The nanobody covered a stretch of β-strands on a PepSY domain-containing protein, where hydrophobic and acidic side chains lay side by side, and reached across to the target's largely looped N-terminal segment. Every structure and effect on binding described here was computed by a predictive model, and none was measured.

Target sequence: MYENYYHGNPRQMYRQRITKQQAQEIALNRVPGQIQHIDMDLENGVLVYEVFILTSDNRIIEVEILAKSGQILKVEQENDYD

Starting nanobody (VHH): EVQLVESGGGLVQPGGSLRLSCAASGFTFSSLMMGWFRQAPGQEREFVALIGRKGGGTDYEDSAKGRFTISRDNAKNTVYLQMNSLKPEDTGVYFCAAVTFSDSDDPLEYYWGQGTQVTVSS

Here is the predicted structure of the unmutated complex.
Amino acid sequence: MYENYYHGNPRQMYRQRITKQQAQEIALNRVPGQIQHIDMDLENGVLVYEVFILTSDNRIIEVEILAKSGQILKVEQENDYD
Amino acid sequence: EVQLVESGGGLVQPGGSLRLSCAASGFTFSSLMMGWFRQAPGQEREFVALIGRKGGGTDYEDSAKGRFTISRDNAKNTVYLQMNSLKPEDTGVYFCAAVTFSDSDDPLEYYWGQGTQVTVSS
Repeated sequence: MYENYYHGNPRQMYRQRITKQQAQEIALNRVPGQIQHIDMDLENGVLVYEVFILTSDNRIIEVEILAKSGQILKVEQENDYD
Repeated sequence: EVQLVESGGGLVQPGGSLRLSCAASGFTFSSLMMGWFRQAPGQEREFVALIGRKGGGTDYEDSAKGRFTISRDNAKNTVYLQMNSLKPEDTGVYFCAAVTFSDSDDPLEYYWGQGTQVTVSS
């Protein structure tokens, strides 16, 4: 049964979403810096991109973007000193 | 090698319950979203439930809401689907899926188990 253990994504589930590149562009427009990591997760029942950006002042900022639309849901500093 | 092994399927009467399990190996379990899909004969494989990497976020197809509960135990590398109030239209092969993020144009990719048969009939 090894020939079918990978099938790609089922388009019906999450067909309407922005691309990884679009999510990166949206995040960098809000938080200039260098992308360190990008991932996806399910939060509060919605699929999000999680984009982690290193700023010039050495902070890591997470930008959370709704995969369906590109709406920014959250901008948070990791290891926040505030 | 990624492996997903489903169990817990069977024959049940309408209104009954089943608990499906999926044992995972060959990857860092806590790094991936996990899901359940089902396929009736002659139909496409359809989404049932998805759970986030840490288990806090869940999503369900409309007919499963309020009847099915997806959960995961990251210490046991296992994802579950509790199915209550089963109906004949729930009949199908249920597949566990590990949802991975890749650098492809379509960043969601899936690893599938072999499936477990669920039959809801009198």

Numbering ran sequentially along each chain, with no antibody scheme. At the start, binder Met33, Leu50, Arg53 and Phe101 lay along the target strand from Ile38 to Leu42. CDR3 also reached target Arg17 and Lys20, while framework Phe37 and Phe47 met target Met13. Each mutant was made from, and compared with, the best design so far, called the parent sequence.

Arg53Lys in CDR2, with Glu109Val in CDR3, scored about level with the parent sequence. Lysine kept the salt bridges to target Asp39 and Glu50 but lost the one to Asp41, and valine gave up the contact with target Tyr6. The pose shifted, trading some contacts for others, and neither mutation was kept.

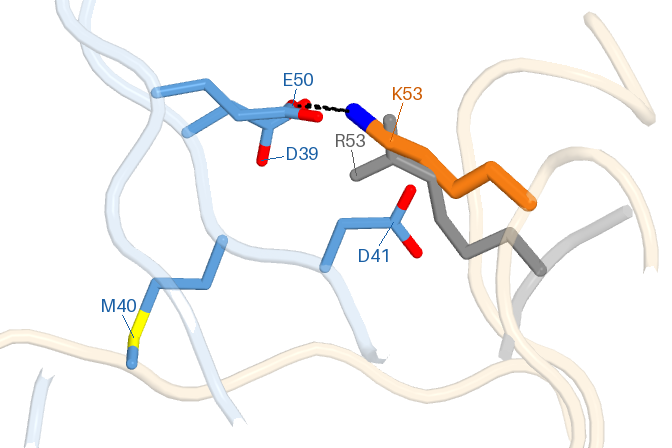
Arg53Lys, with the old side chain in gray, the new one in orange, and target Asp39, Met40, Asp41 and Glu50 in blue. Here and below, any dashes link polar atoms that lie close in one sampled model; some don't hold up in repeat predictions, and the text doesn't count them.

Glu109Tyr left the ranking essentially unchanged. The glutamate had rested against target Tyr6 and the tyrosine leaned on Tyr5 instead, apparently an even exchange.

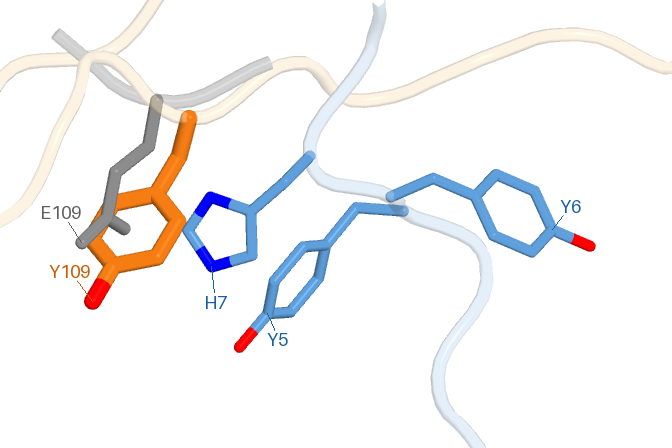
Glu109Tyr beside target Tyr5, Tyr6 and His7.

Asp106Arg, a charge reversal in CDR3, made no appreciable difference to predicted binding. The salt bridge to target Arg17 disappeared and the new arginine found no lasting partner, suggesting that this ion pair contributed little.

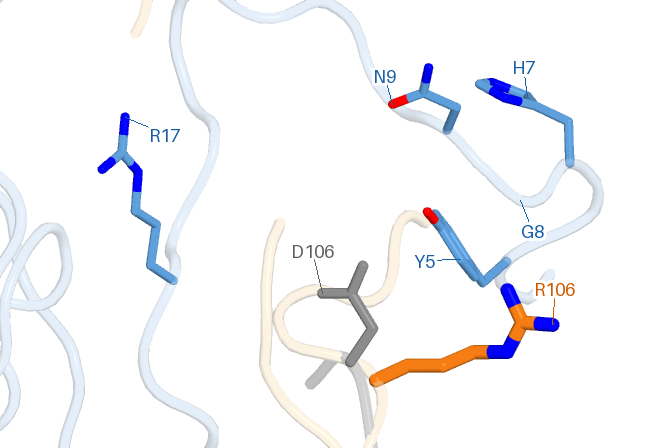
Asp106Arg with target Tyr5, His7, Asn9 and Arg17.

Gly52Tyr with Glu109Asp ranked far worse. The CDR2 glycine had only grazed target Asp41 and Leu42, and the mutant could not be placed reliably. An aromatic ring may not have fitted so close to the strand, although its effect was not separated from that of shortening binder residue 109.

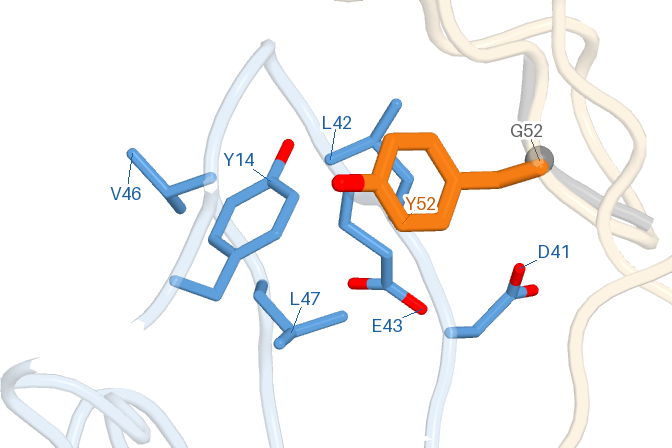
Gly52Tyr overlaid on the parent pose, near target Asp41, Leu42 and Glu43.

Arg53Tyr with Tyr111Arg was predicted to weaken binding. Binder Arg53 had formed salt bridges with target Asp39, Asp41 and Glu50, and Tyr111 in CDR3 had lain against target Tyr5. No dependable pose emerged. Removing the positive charge from the acidic patch was a plausible cause, but either mutation could have contributed.

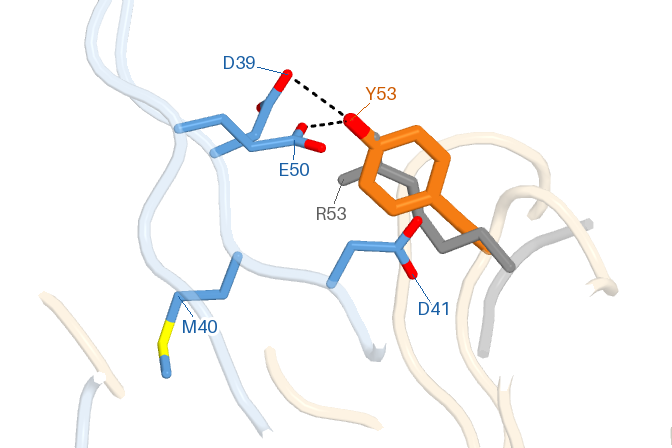
Arg53Tyr with target Asp39, Asp41 and Glu50.

Gly57Val scored below the parent sequence. This CDR2 glycine had sat lightly against target Leu42 and Asn44, where the strand turns, and with valine the pose became uncertain. A branched, nonpolar side chain may have crowded the turn or strained the binder's loop.

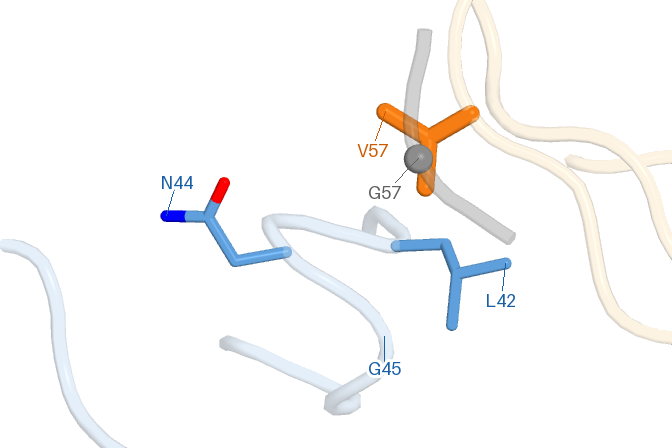
Gly57Val near target Leu42, Asn44 and Gly45.

With Glu109Ile, the modelled interaction stayed about as strong. Isoleucine exchanged target Tyr6 for Tyr5, as tyrosine had, so the position seemed to have no particular need for a negative charge.

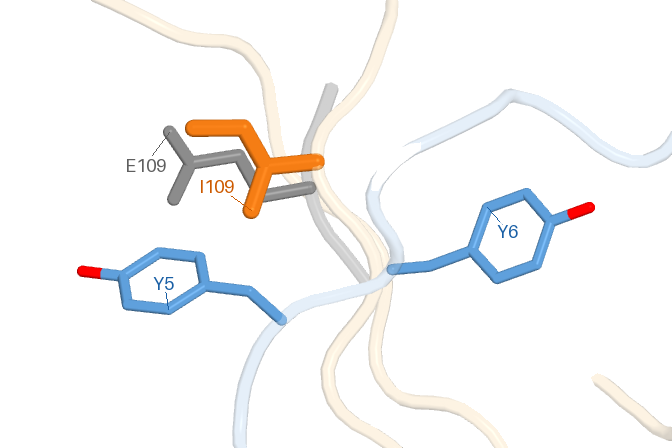
Glu109Ile beside target Tyr5 and Tyr6.

Met33His with Glu109Tyr ranked far lower. Methionine in CDR1 had nestled among target Met40, Asp41, Leu42 and Leu47, and the mutant had no trustworthy placement. Because Glu109Tyr alone had been neutral, histidine was the likely cause, its rigid, polar ring perhaps a poor match for this mostly hydrophobic patch.

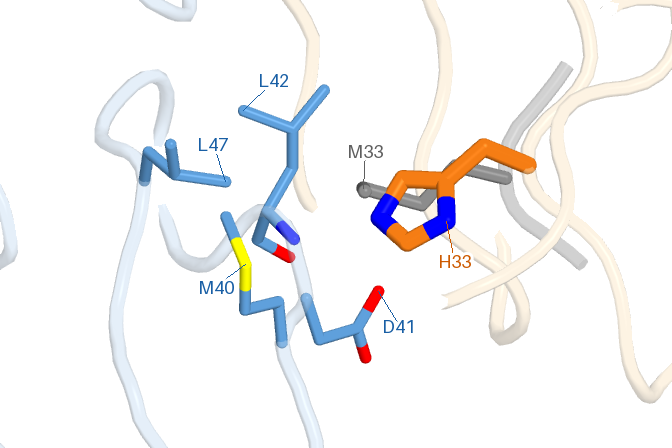
Met33His with target Met40, Asp41, Leu42 and Leu47.

Leu50Asn in CDR2 ranked alongside the parent sequence. Leucine had touched target Tyr14 and Leu42, whereas asparagine kept Leu42 and hydrogen-bonded to the backbone of Gly45. In the shifted pose, binder Gly57 also bonded to target Gly45, but binder Asp59 lost its hydrogen bond to target Tyr14. The gains and losses appeared to cancel.

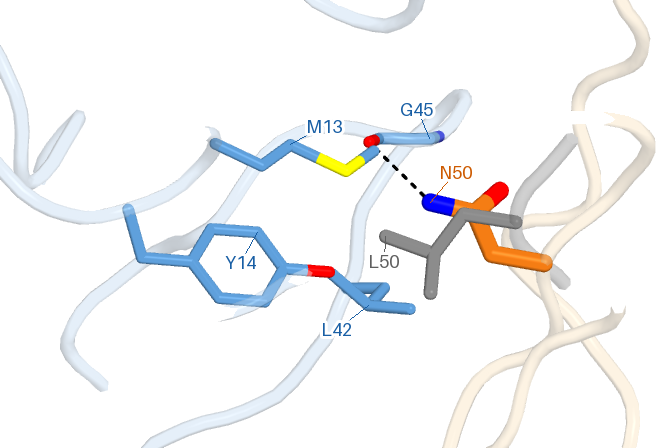
Leu50Asn among target Met13, Tyr14, Leu42 and Gly45.

The CDR3 pair Phe101Trp and Tyr110Asp made the modelled interaction weaker. Tryptophan retained target Lys20 and Met40 but lost Ile38 and Asp39, while aspartate retained target Pro10 but lost Met13. The binder moved, and its Asp59 and Asp103 lost their polar links to target Tyr14 and Lys20. Poorer packing at either mutated site could have been responsible.

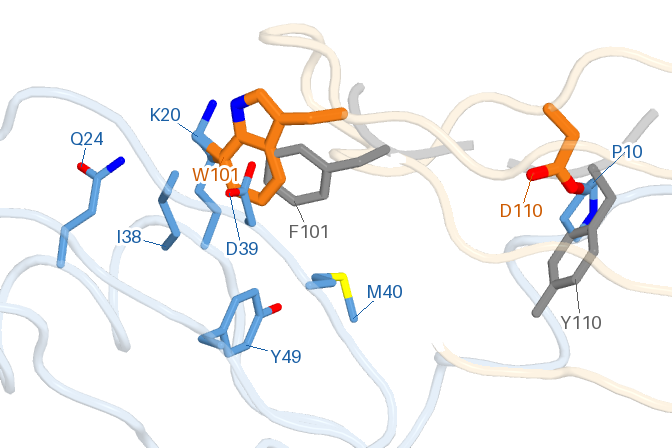
Phe101Trp and Tyr110Asp with target Pro10, Lys20, Ile38, Asp39 and Met40.

Met33Asn with Pro107Ser ranked worse. The CDR3 proline had only brushed target Arg17, Met40 and Tyr49, and the mutant's contacts could not be assigned with confidence. A short amide probably replaced methionine's hydrophobic packing poorly, though a looser CDR3 may also have mattered.

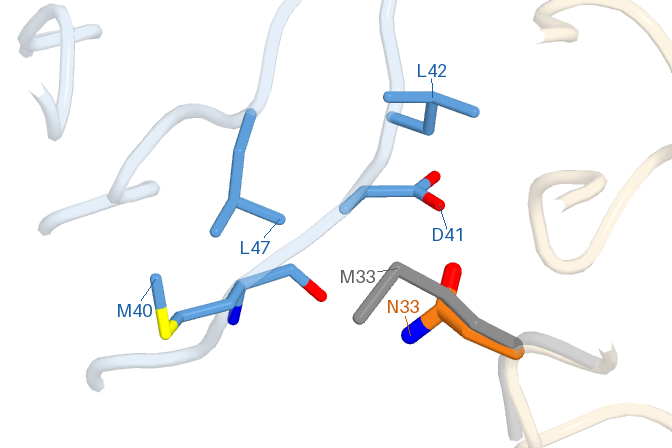
Met33Asn overlaid on the parent pose, with target Met40, Leu42 and Leu47.

Gly57Ser with Phe101Leu scored above the starting design and became the parent sequence. Where glycine had made little contact, serine lay against target Leu42 and Glu43 and hydrogen-bonded to the backbone of Asn44 and Gly45. A small hydroxyl-bearing side chain could satisfy this turn in a way valine could not. Leucine kept phenylalanine's target partners, Lys20, Ile38, Asp39 and Met40, and added Tyr49. The pose shifted and binder Asp103 lost its salt bridge to target Lys20. Neither mutation was tested alone, so the gain belonged to the pair.

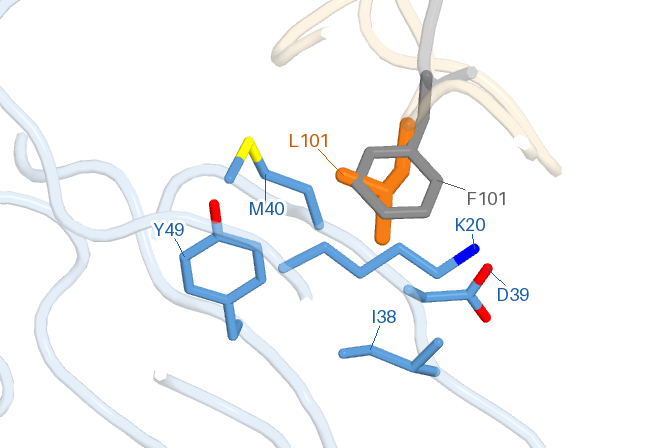
Phe101Leu among target Lys20, Ile38, Asp39, Met40 and Tyr49.

Met33Lys with Ser102Asp scored far below the new parent sequence. Methionine had contacted target Met40, Asp41 and Leu47, while the CDR3 serine had just reached target Lys20. The mutant settled into no reliable pose. Burying a charge at binder position 33 was a likely cost, though it was not isolated.

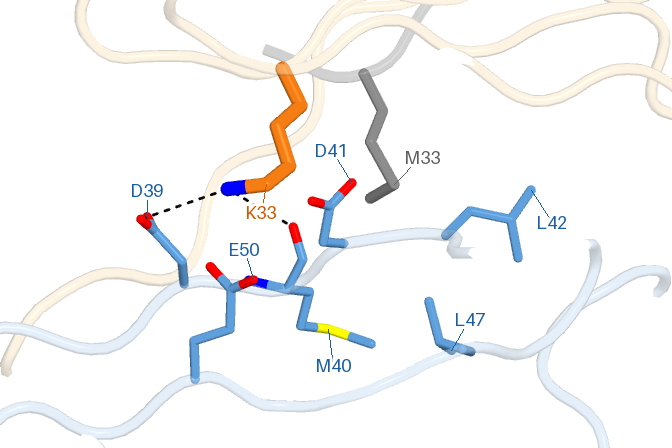
Met33Lys with target Asp39, Met40, Asp41 and Leu47.

Met33Phe alone was predicted to weaken binding greatly. Phenylalanine touched the same target residues, Met40, Asp41 and Leu47, so the contacts did not explain the drop. The pose did shift, hinting that the site needed methionine's slim, flexible shape as well as its hydrophobicity.

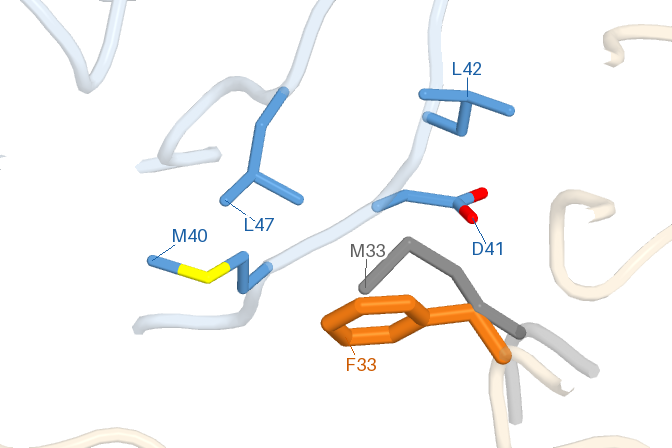
Met33Phe beside target Met40, Asp41, Leu42 and Leu47.

Arg53Lys, this time on its own, ranked higher and was carried forward. Lysine gave up the salt bridge to target Asp41 but kept the backbone hydrogen bond to it, still paired with Asp39 and Glu50, and added a hydrogen bond to the backbone of Met40. As the pose adjusted, binder Asp103 regained target Lys20, and binder Asp59 and Leu108 met target Leu42 and Leu47, respectively. The earlier neutral result may have reflected the accompanying Glu109Val or the absence of Ser57 and Leu101 from the binder.

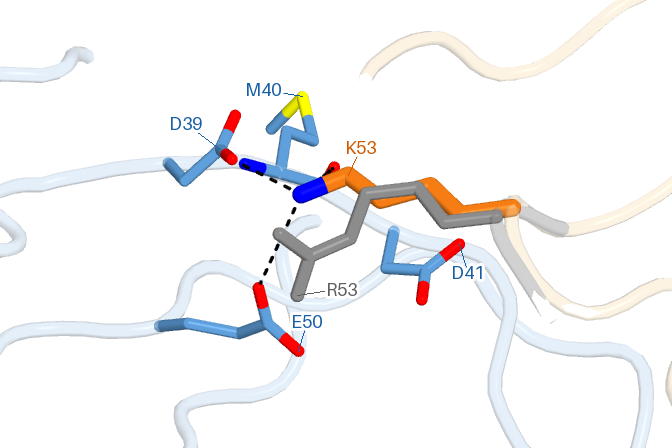
Arg53Lys with target Asp39, Met40, Asp41 and Glu50.

Pro107Asp strengthened the modelled interaction and joined the parent sequence. Proline had rested on target Arg17, yet aspartate hardly touched it, so no salt bridge accounted for the gain. Elsewhere, framework Glu44 and Phe47 picked up target Asn9 and His7, while binder Met33, Asp103 and Leu108 lost links to target Leu42, Lys20 and Met40, respectively. Replacing the rigid proline may have let CDR3 and the framework sit more comfortably.

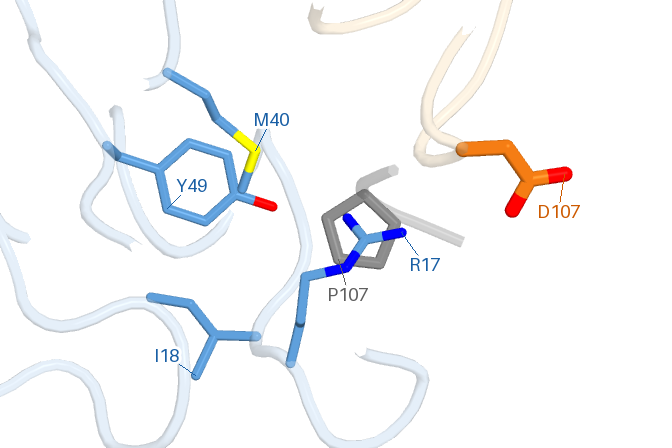
Pro107Asp near target Arg17, Ile18, Met40 and Tyr49.

Lys53Tyr with Asp105Asn ranked far worse. Tyrosine stayed against target Asp41 and hydrogen-bonded to Glu50, but the salt bridges from position 53 were gone. In CDR3, asparagine lost the backbone hydrogen bond to target Lys20. Binder Lys54 reached target Glu50 in the shifted pose, while binder Phe47 left target His7 and Gly8. The result fitted a need for positive charge at position 53, although tyrosine was never tested there alone.

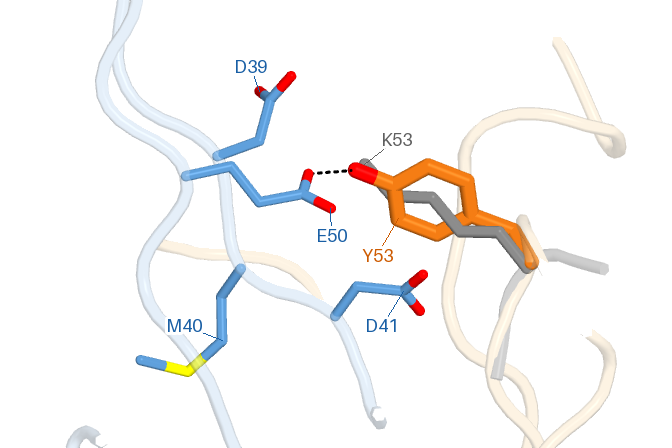
Lys53Tyr beside target Asp39, Asp41 and Glu50.

Gly52Thr scored far below the parent sequence. Glycine had again only skimmed target Asp41 and Leu42, and threonine left no credible pose. Together with the tyrosine mutant at this position, that suggested either little room for a side chain or a backbone shape that depended on glycine.

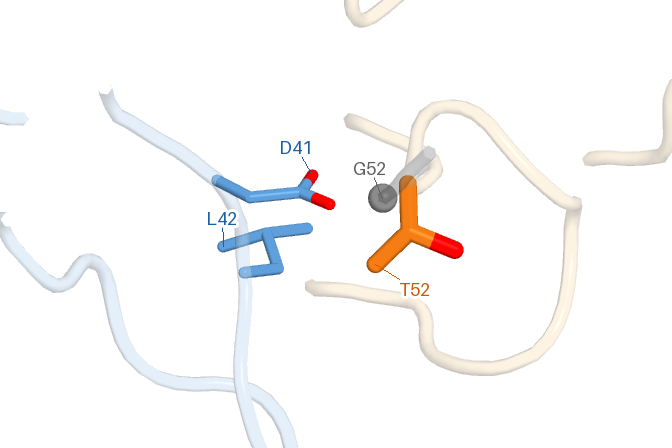
Gly52Thr next to target Asp41 and Leu42.

The best design carried Arg53Lys, Gly57Ser, Phe101Leu and Pro107Asp. It ranked far better than the start, and its interface was predicted with confidence.

Final sequence: EVQLVESGGGLVQPGGSLRLSCAASGFTFSSLMMGWFRQAPGQEREFVALIGKKGGSTDYEDSAKGRFTISRDNAKNTVYLQMNSLKPEDTGVYFCAAVTLSDSDDDLEYYWGQGTQVTVSS

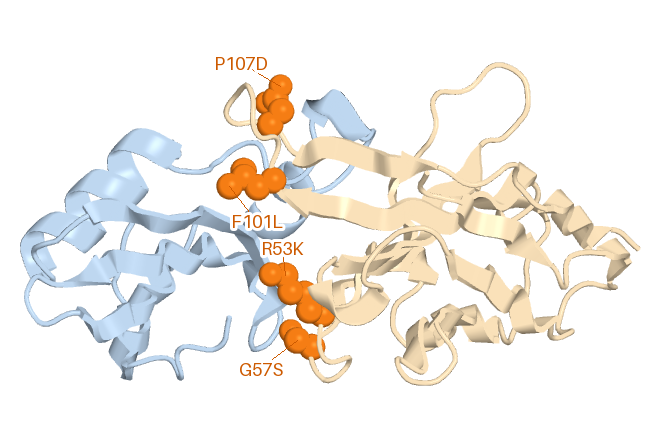
The final complex, with the target in pale blue, the binder in pale orange and the side chains that differ from the start as orange spheres.

Overall, the predictions favored a binder fitted closely to the target's Ile38 to Glu43 strand and the turn beyond it. They preferred methionine at binder position 33 against target Met40 and Leu47, glycine at 52, and a positive side chain at 53 facing target Asp39 and Glu50, with lysine best in the later background. Serine at 57, bonded to the turn's backbone, and leucine at 101, against target Ile38, Met40 and Tyr49, were favored as a pair. Aspartate at 107 helped, apparently indirectly. Binder Phe37, Phe47 and Tyr110 supplied aromatic packing around target Pro10 and Met13, while binder positions 50, 106 and 109 tolerated the single mutations tried. The predictions argued most directly against phenylalanine at 33, threonine at 52 and valine at 57. On the less certain evidence of double mutants, they also disfavored polar or charged residues at 33, tyrosine at 52 or 53, and tryptophan at 101 combined with aspartate at 110.